Reshaping an antibody against ribosomal protein uS19c

The surface this antibody covered on uS19c, a small ribosomal subunit protein from Cyanidium caldarium, ran from a positively charged loop, across a few short strands, to a helical patch with exposed phenylalanines. Each verdict below sums up how a structure prediction model saw the interface, so neither the structures nor the outcomes came from the lab.

The target sequence: MSRSIKKGPYVHFKLLKNTNNLNLSNSKRVIKTWSRSSVILPSMVGHTIAVHNGKIHVPIFISDQMVGHKLGEFAFTRSFRSHAKIDKKIRK

The starting antibody Fv: VH: EVKLEESGGGLVQPGGSLKLSCAASGFTISSADMSWVRQTPDKRLELVAATLGGGSYIYYPDSVKGRFTISRDRAKNTLYLQMSSLKSEDTAMYYCTRLEPGGGRVLAYWGQGTLVTVSA VL: DIVMTQSQKFMSTSVGDRVTVTCKASQNIFNQLAWYQQKPGQSPKGLIYSASTRASGVPDRFIGSGSGTDFTLTISNVQSGDLAEYFCQQGIILSLTFGAGTKLELK

Predicted starting complex, target first:
């Protein structure tokens, strides 16, 4: 409800277009995107969306419980925090 | 009935290459999401390759990226894993799997596995 | 990447007992958790998907529960055929990472 008031959640145009096209054609193709700030919409449920994490596109399997979350929340490595700390120390 | 049968495992020296095969029956492999999962001697399981969305997306973890290649032959209904620059840590039982939706992805079908041993 | 932790490597039980295997995800995976059973000399077999849904043919005594980061597999009325290794697996991102396994043994 609150996500859809007046302006709606941010979704990158190409991501929304690709999702809609795949839904119309009933296609299983993986959607690639760089848009970490896009919000997961109900129309995206059941799709695999590969979101760039700075190095690779991480395939995320979209379920109904994920609606309203941003794609970027799921596109980071297991050791991102600890790896980043180690990398900073090593570089120094 | 869905069946997956791996072959091509064996003993290989470090730096060597090996090509694994997975013959599929009971379904069309080109229409399915497929993967290879390995189990090392300590029993740990790791996804090492996947092909999704009719082949529109190919995945490899960092541990094998650049060394392993997943492919398929539609005419033979067969999935392959080409392995190169093999290391001792690649020693494992290699399983061919079919992925299914189910609140995420589930490895619904497994073959019996083929053993790869990398030893000098 | 998402780390799946099974804190107990071994669990001892007796036929007829109730045992609980635990699994913790390093981040919220909602209900996108599967359980696998592996008997000696066999391939892993799907047991539970979506955290709580039994795969076809799995007896009612296998009960999956949990969401978010904390998950359990409870086996009531343990049978000798349940003596196997149990693995959890996150299904939310394609790495499909597994826990290290919990081996259920007879006392």
């Amino acid at each position: 409800m609150s996500r859809s008031i007046k302006k709606g959640p941010y979704v990158h145009f190409k991501l929304l277009k690709n999702t809609n096209n795949l839904n119309l054609s009933n296609s299983k193709r993986v959607i690639k995107t760089w848009s970490r700030s896009s919000v997961i919409l109900p129309s995206m449920v059941g799709h695999t969306i590969a979101v760039h994490n700075g190095k690779i596109h991480v395939p995320i399997f979209i379920s109904d419980q994920m609606v309203g979350h941003k794609l970027g929340e799921f596109a980071f490595t297991r050791s991102f925090r600890s790896h980043a700390k180690i990398d900073k120390k090593i570089r120094k | 009935e869905v069946k997956l049968e791996e072959s091509g495992g064996g003993l290989v020296q470090p730096g060597g290459s090996l090509k694994l095969s997975c013959a599929a029956s009971g379904f069309t492999i080109s229409s399915a999401d497929m993967s290879w999962v390995r189990q090392t001697p300590d029993k740990r399981l790791e996804l090492v390759a996947a092909t999704l969305g009719g082949g529109s997306y190919i995945y490899y973890p960092d541990s094998v990226k650049g060394r392993f290649t997943i492919s398929r032959d539609r005419a033979k209904n067969t999935l392959y894993l080409q392995m190169s620059s093999l290391k001792s840590e690649d020693t494992a039982m290699y399983y061919c799997t079919r992925l299914e939706p189910g609140g995420g992805r589930v490895l619904a079908y497994w073959g019996q596995g083929t053993l790869v041993t990398v030893s000098a | 990447d998402i780390v799946m932790t099974q804190s107990q490597k071994f669990m001892s039980t007796s036929v007829g007992d109730r045992v609980t295997v635990t699994c913790k995800a390093s981040q919220n995976i909602f209900n996108q958790l599967a359980w696998y059973q592996q008997k000696p000399g066999q391939s892993p077999k799907g047991l539970i998907y979506s955290a709580s849904t039994r795969a076809s043919g799995v007896p009612d005594r296998f009960i999956g529960s949990g969401s978010g980061t904390d998950f359990t597999l409870t086996i009531s009325n343990v049978q000798s055929g349940d003596l196997a290794e149990y693995f959890c697996q996150q299904g939310i991102i394609l790495s499909l990472t597994f826990g290290a396994g919990t081996k259920l043994e007879l006392k």

Numbering is sequential along each chain. Antibody residues are marked heavy or light, and all others belong to the target. At the start, heavy CDR-H2 lay over R29, V30 and the neighboring strands, while CDR-H3 reached T48 and F61. Light CDR-L3 made backbone hydrogen bonds with P59 and F61, and CDR-L1 covered the patch around M66 and F74. Each design was built on the best one so far, called the parent, and compared with it.

The first design swapped A to S at heavy position 32 and L to Y at heavy position 52, and it ranked worse. Neither residue at heavy 32, in CDR-H1, made a lasting contact. In CDR-H2, heavy L52 had rested against V30 and F61, whereas tyrosine only grazed V30.

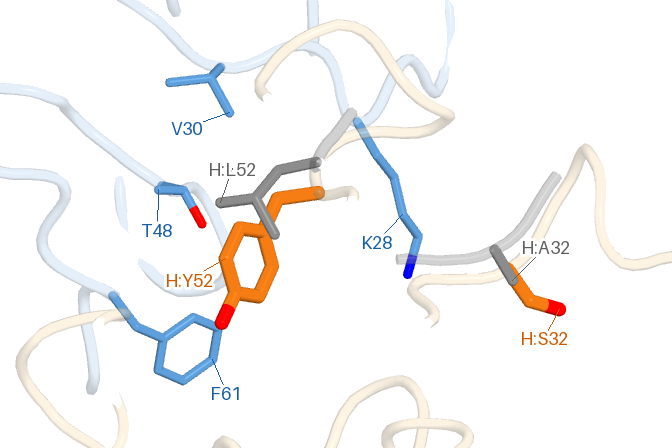
Heavy L52Y and A32S near target K28, V30, T48 and F61, with old side chains gray, new ones orange and target residues blue. Dashes in these pictures mark polar contacts in a single prediction; only those that persist from model to model count as bonds in the text.

Swapping G to R at heavy position 53 gave a design that was inferior by the score. The glycine, in CDR-H2, had brushed K28, R29 and V30. Arginine brushed only K28, and the antibody shifted on the target. A long, positive side chain was probably an awkward neighbor for an already positive loop.

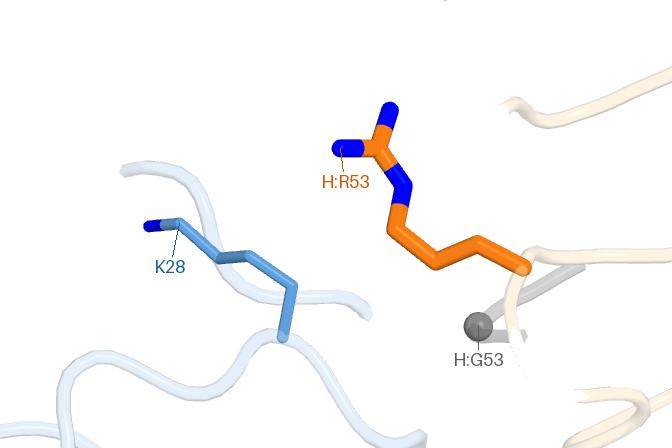
Heavy G53R beside target K28, with the old antibody overlaid on the new pose.

With D to R at heavy position 33 and L to V at light position 94, the antibody was less likely to bind, by the model. Heavy D33 in CDR-H1 had lightly touched K28, while arginine skimmed T48. Valine in CDR-L3 kept the leucine's packing on P59 and F61 and its backbone bond to P59. The pose moved, costing the hydrogen bonds from heavy R105 to T48 and from light Q32 to the F61 backbone. Reversing a charge near K28 was a plausible cause, though the swaps were not separated.

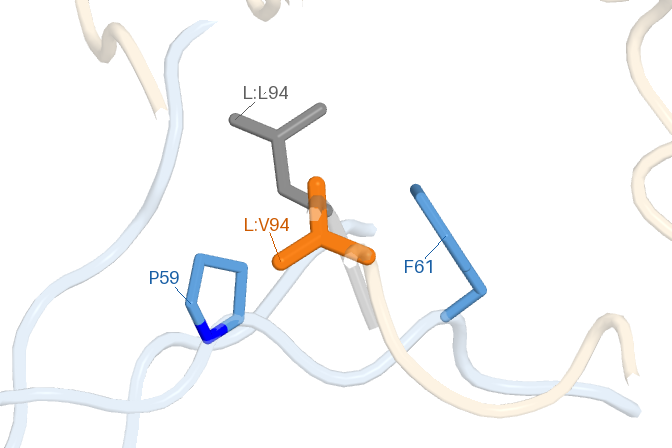
Light L94V with target P59 and F61.

Next came R to D at heavy position 105 and F to W at light position 30, which ranked far worse. The model could not place this antibody with confidence, so there were no new contacts to read. Heavy R105 in CDR-H3 had bonded to T48 and leaned on F61, and light F30 in CDR-L1 had nestled among Q65, M66, H69 and F74. A short acid beside F61 or an oversized ring in that niche could each have been responsible.

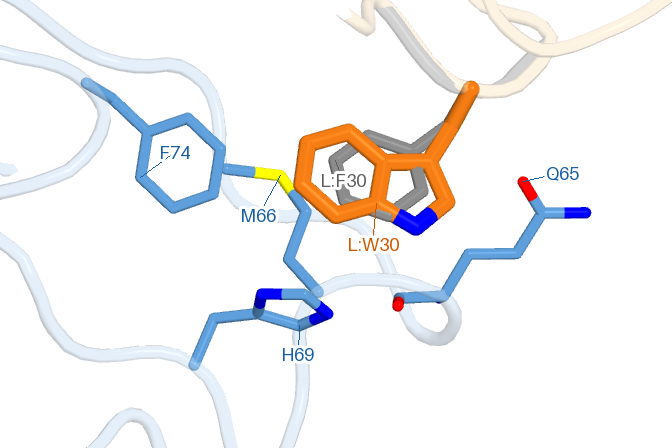
Light F30W overlaid on the parent's pose, with target Q65, M66, H69 and F74.

L to Y at heavy position 52, this time alone, was inferior by the score. Again the packing on V30 and F61 gave way to a glancing touch on V30. This swap was therefore enough to hurt without the serine at heavy 32, perhaps because a long, rigid ring could not settle where the branched leucine had.

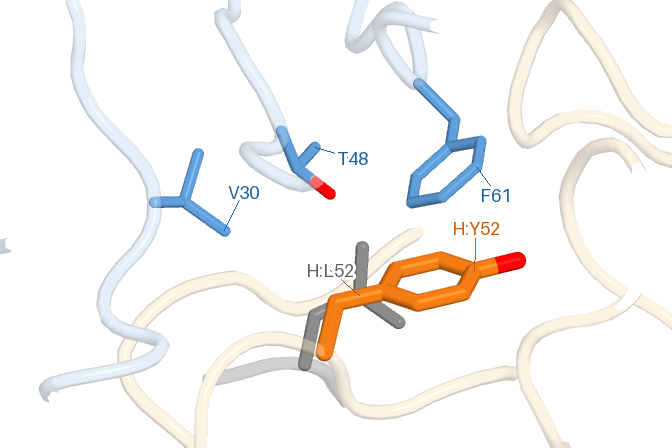
Heavy L52Y with target V30, T48 and F61.

Pairing L to F at heavy position 52 with Y to N at heavy position 57 made binding far less likely, by the model. No reliable pose emerged. Heavy Y57 in CDR-H2 had spread across V30, K32, A50 and P59 and bonded to the H57 backbone. A small, polar asparagine could hardly have covered that area, and another ring at heavy 52 may have added to the trouble.

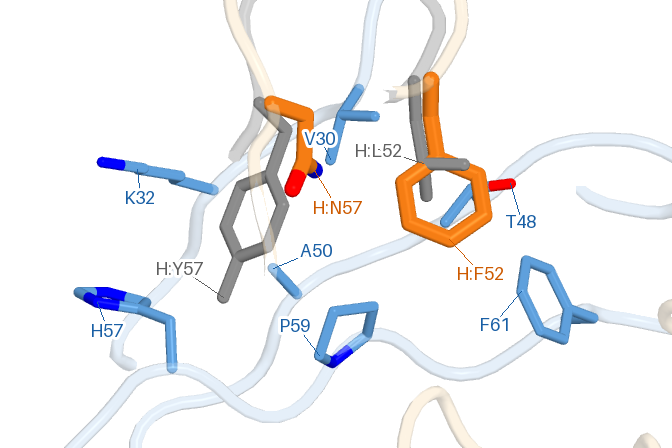
Heavy Y57N and L52F overlaid on the parent's pose, with target V30, K32, A50, H57, P59 and F61.

A design with R to I at heavy position 105 and Q to W at light position 32 ranked far worse. Its placement was also too uncertain to interpret. Light Q32 in CDR-L1 had hydrogen bonded to S63 and the F61 backbone, a role that bulky tryptophan seemed ill suited to fill. Isoleucine could not have kept the side-chain bond to T48, but the blame could not be divided.

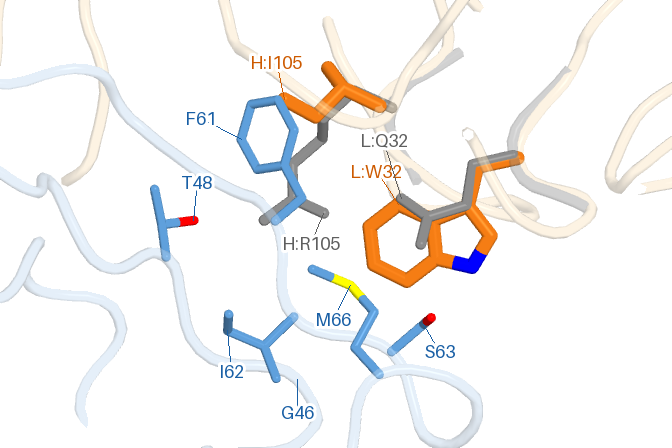
Light Q32W and heavy R105I overlaid on the parent's pose, with target T48, F61, S63 and M66.

Swapping Q to Y at light position 27 made the antibody more likely to bind, by the model. The glutamine in CDR-L1 had rested on F76 alone. Tyrosine lay against both F74 and F76 and added a hydrogen bond to the E73 backbone. The site seemed to suit both parts of a tyrosine, with phenylalanines for its ring and a backbone partner for its hydroxyl. This design became the parent.

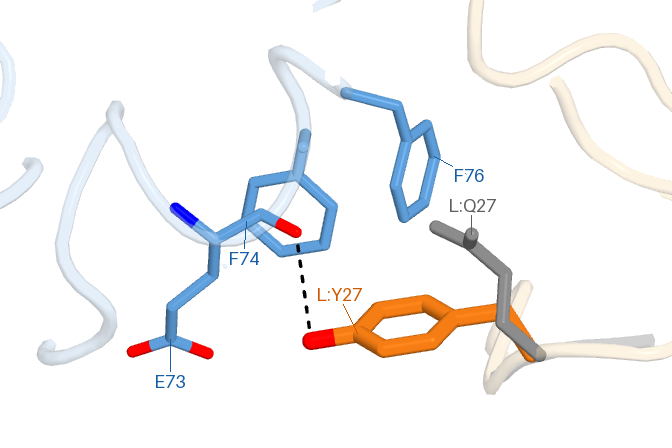
Light Q27Y with target E73, F74 and F76.

D to V at heavy position 33, together with R to S at heavy position 105, was inferior by the score. In this parent heavy D33 formed a salt bridge with K28, and valine found no steady partner. Serine kept contact with F61 but dropped the bond to T48. Heavy S31 also lost a hydrogen bond to K28, and heavy S56 let go of R29 and V30, suggesting a looser hold on the whole positive loop.

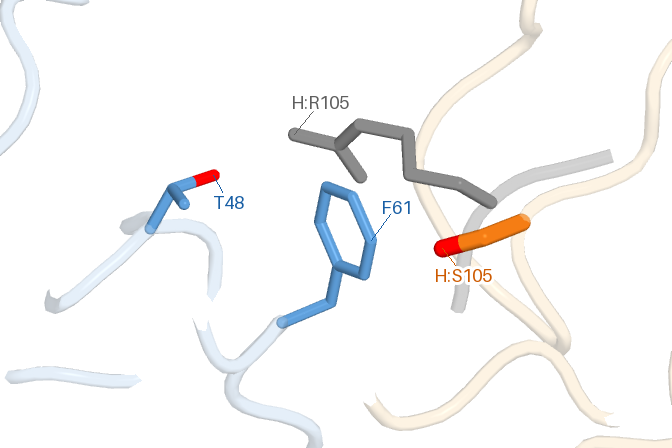
Heavy R105S with target T48 and F61.

The combination of Y to F at heavy position 57 and R to P at heavy position 105 ranked better. Phenylalanine gave up the bond to H57 but packed against it, while still covering V30, K32, A50 and P59. Proline stayed on F61 without bonding to T48, and a salt bridge appeared between heavy D62 and K55. Neither lost hydrogen bond was evidently essential. Proline may have steadied CDR-H3, though neither swap could be credited alone. Both were carried forward.

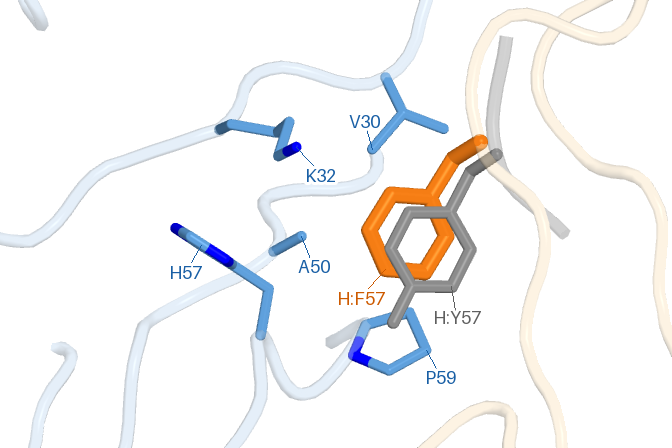
Heavy Y57F with target V30, K32, A50, H57 and P59.

A to L at heavy position 32 and P to L at heavy position 101 produced a design that was superior by the score. Heavy 32 went from grazing K28 to having no lasting contact. In CDR-H3, the proline had only just reached F61, and the longer leucine packed against it. That extra nonpolar contact was the visible gain, although an indirect effect of heavy L32 remained possible. Both swaps joined the parent.

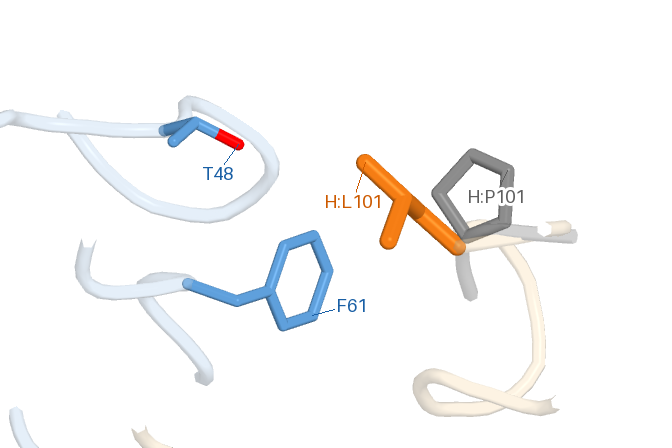
Heavy P101L with target T48 and F61.

Swapping P to I at heavy position 105 and Y to Q at light position 27 left the antibody far less likely to bind, by the model. Isoleucine still touched F61, but glutamine kept only F76, giving up F74 and the bond to E73. Heavy L52 slid from P59 to V30, and heavy S56 lost R29 and V30. Undoing the helpful tyrosine probably explained part of the drop, and removing the proline may have contributed.

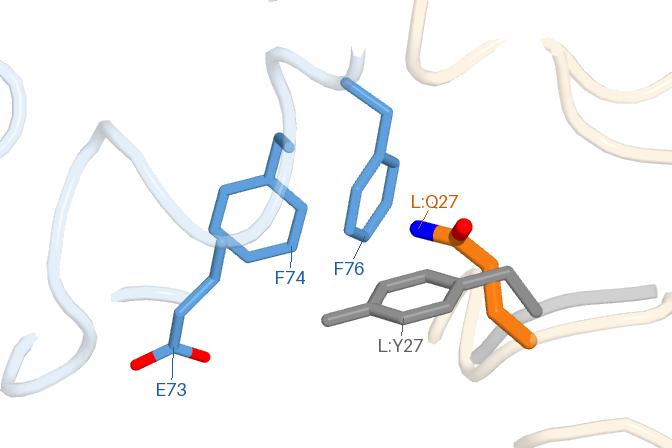
Light Y27Q with target E73, F74 and F76.

F to L at heavy position 57 with F to Y at light position 30 ranked far worse. Leucine held V30 and P59 but no longer reached K32, A50 or H57. Nearby, heavy L52 and Y59 came off P59, and heavy S56 came off R29. Tyrosine kept the phenylalanine's contacts and added a hydrogen bond to H69, while light Q32 gained contacts with F61 and S63. Since the losses clustered in CDR-H2, the missing ring at heavy 57 was the likelier cause.

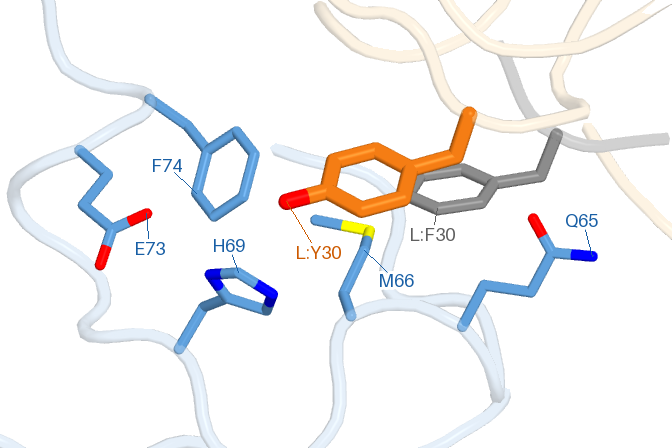
Light F30Y with target Q65, M66, H69, E73 and F74.

The single swap of L to I at light position 94 was far inferior by the score. Isoleucine preserved the backbone bond to P59 and the packing on P59 and F61, but lost the leucine's contact with T48. Light Q32 picked up packing on S63. These small changes did not fully explain so large a drop. Like the valine tried earlier, isoleucine branches next to the backbone, which may have fitted this site poorly.

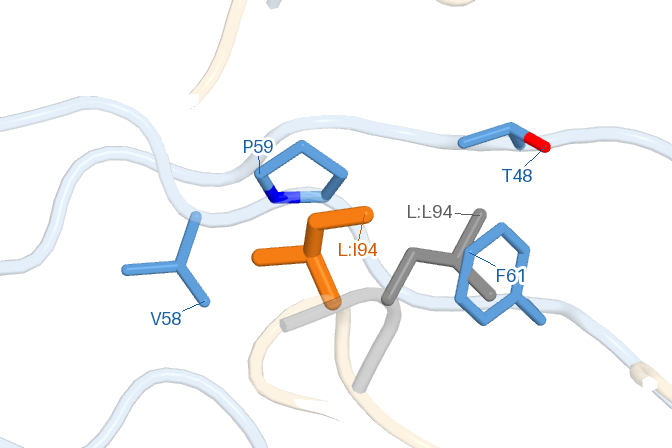
Light L94I with target T48, V58, P59 and F61.

With I to E at light position 92 and I to L at light position 93, binding was far less likely, by the model. It offered no trustworthy pose. In the parent's CDR-L3, light I92 had bonded backbone to backbone with F61 and packed on F74, while light I93 touched F76. Putting a charge against that nonpolar surface looked the harsher change, but it was not tested alone.

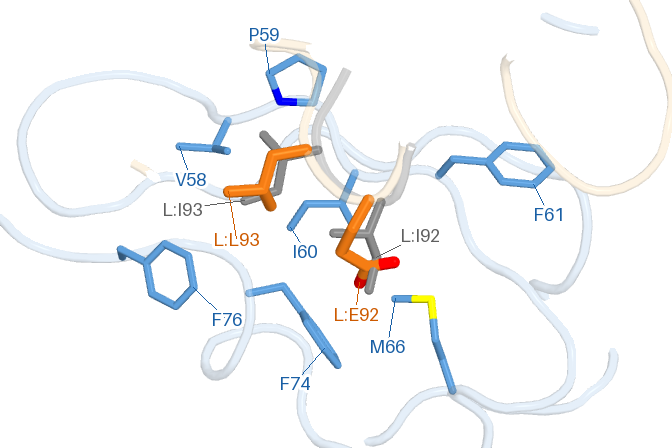
Light I92E and I93L overlaid on the parent's pose, with target F61, M66, F74 and F76.

F to H at light position 30 plus I to L at light position 92 ranked far worse. Histidine kept Q65, M66 and F74 but lost H69. Leucine retained the F61 backbone bond and the F74 contact, and added M66. Elsewhere light I93 gained V58, while light Y27 lost F74 and light L94 lost T48. A smaller, more polar ring or a differently branched neighbor may have unsettled the light chain's fit.

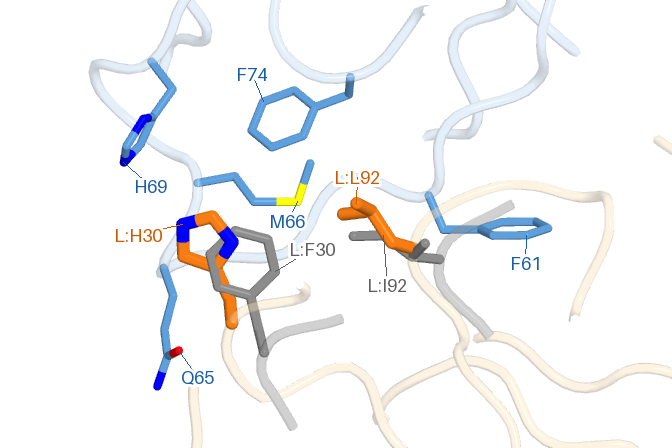
Light F30H and I92L with target F61, Q65, M66, H69 and F74.

The best design overall carried five swaps: Q to Y at light position 27, and on the heavy chain A to L at 32, Y to F at 57, P to L at 101 and R to P at 105. It ranked far better than the start, and its predicted interface was confident.

Its sequence: VH: EVKLEESGGGLVQPGGSLKLSCAASGFTISSLDMSWVRQTPDKRLELVAATLGGGSFIYYPDSVKGRFTISRDRAKNTLYLQMSSLKSEDTAMYYCTRLELGGGPVLAYWGQGTLVTVSA VL: DIVMTQSQKFMSTSVGDRVTVTCKASYNIFNQLAWYQQKPGQSPKGLIYSASTRASGVPDRFIGSGSGTDFTLTISNVQSGDLAEYFCQQGIILSLTFGAGTKLELK

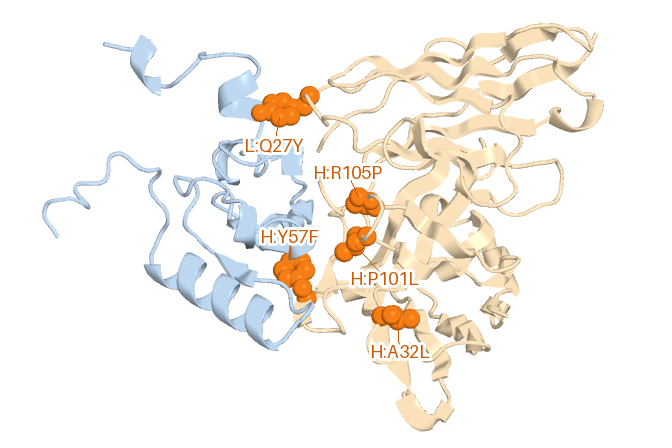
The whole final complex, with the target pale blue, the antibody pale orange and side chains that differ from the start as orange spheres.

For this target, the predictions favored close nonpolar packing around P59, F61, F74 and F76, anchored by backbone hydrogen bonds from light 92 and 94. The clearest preferences, each tested alone, were tyrosine over glutamine at light 27, leucine over isoleucine at light 94, and leucine over tyrosine at heavy 52. Paired swaps gave softer support to an aromatic ring at heavy 57, leucine at heavy 101 and proline at heavy 105 against F61, and to keeping light F30, Q32, I92 and I93. Near the positive loop, the model favored keeping heavy D33 and G53. It argued against adding arginine beside K28, shrinking the ring at heavy 57, or placing acids against the target's phenylalanines.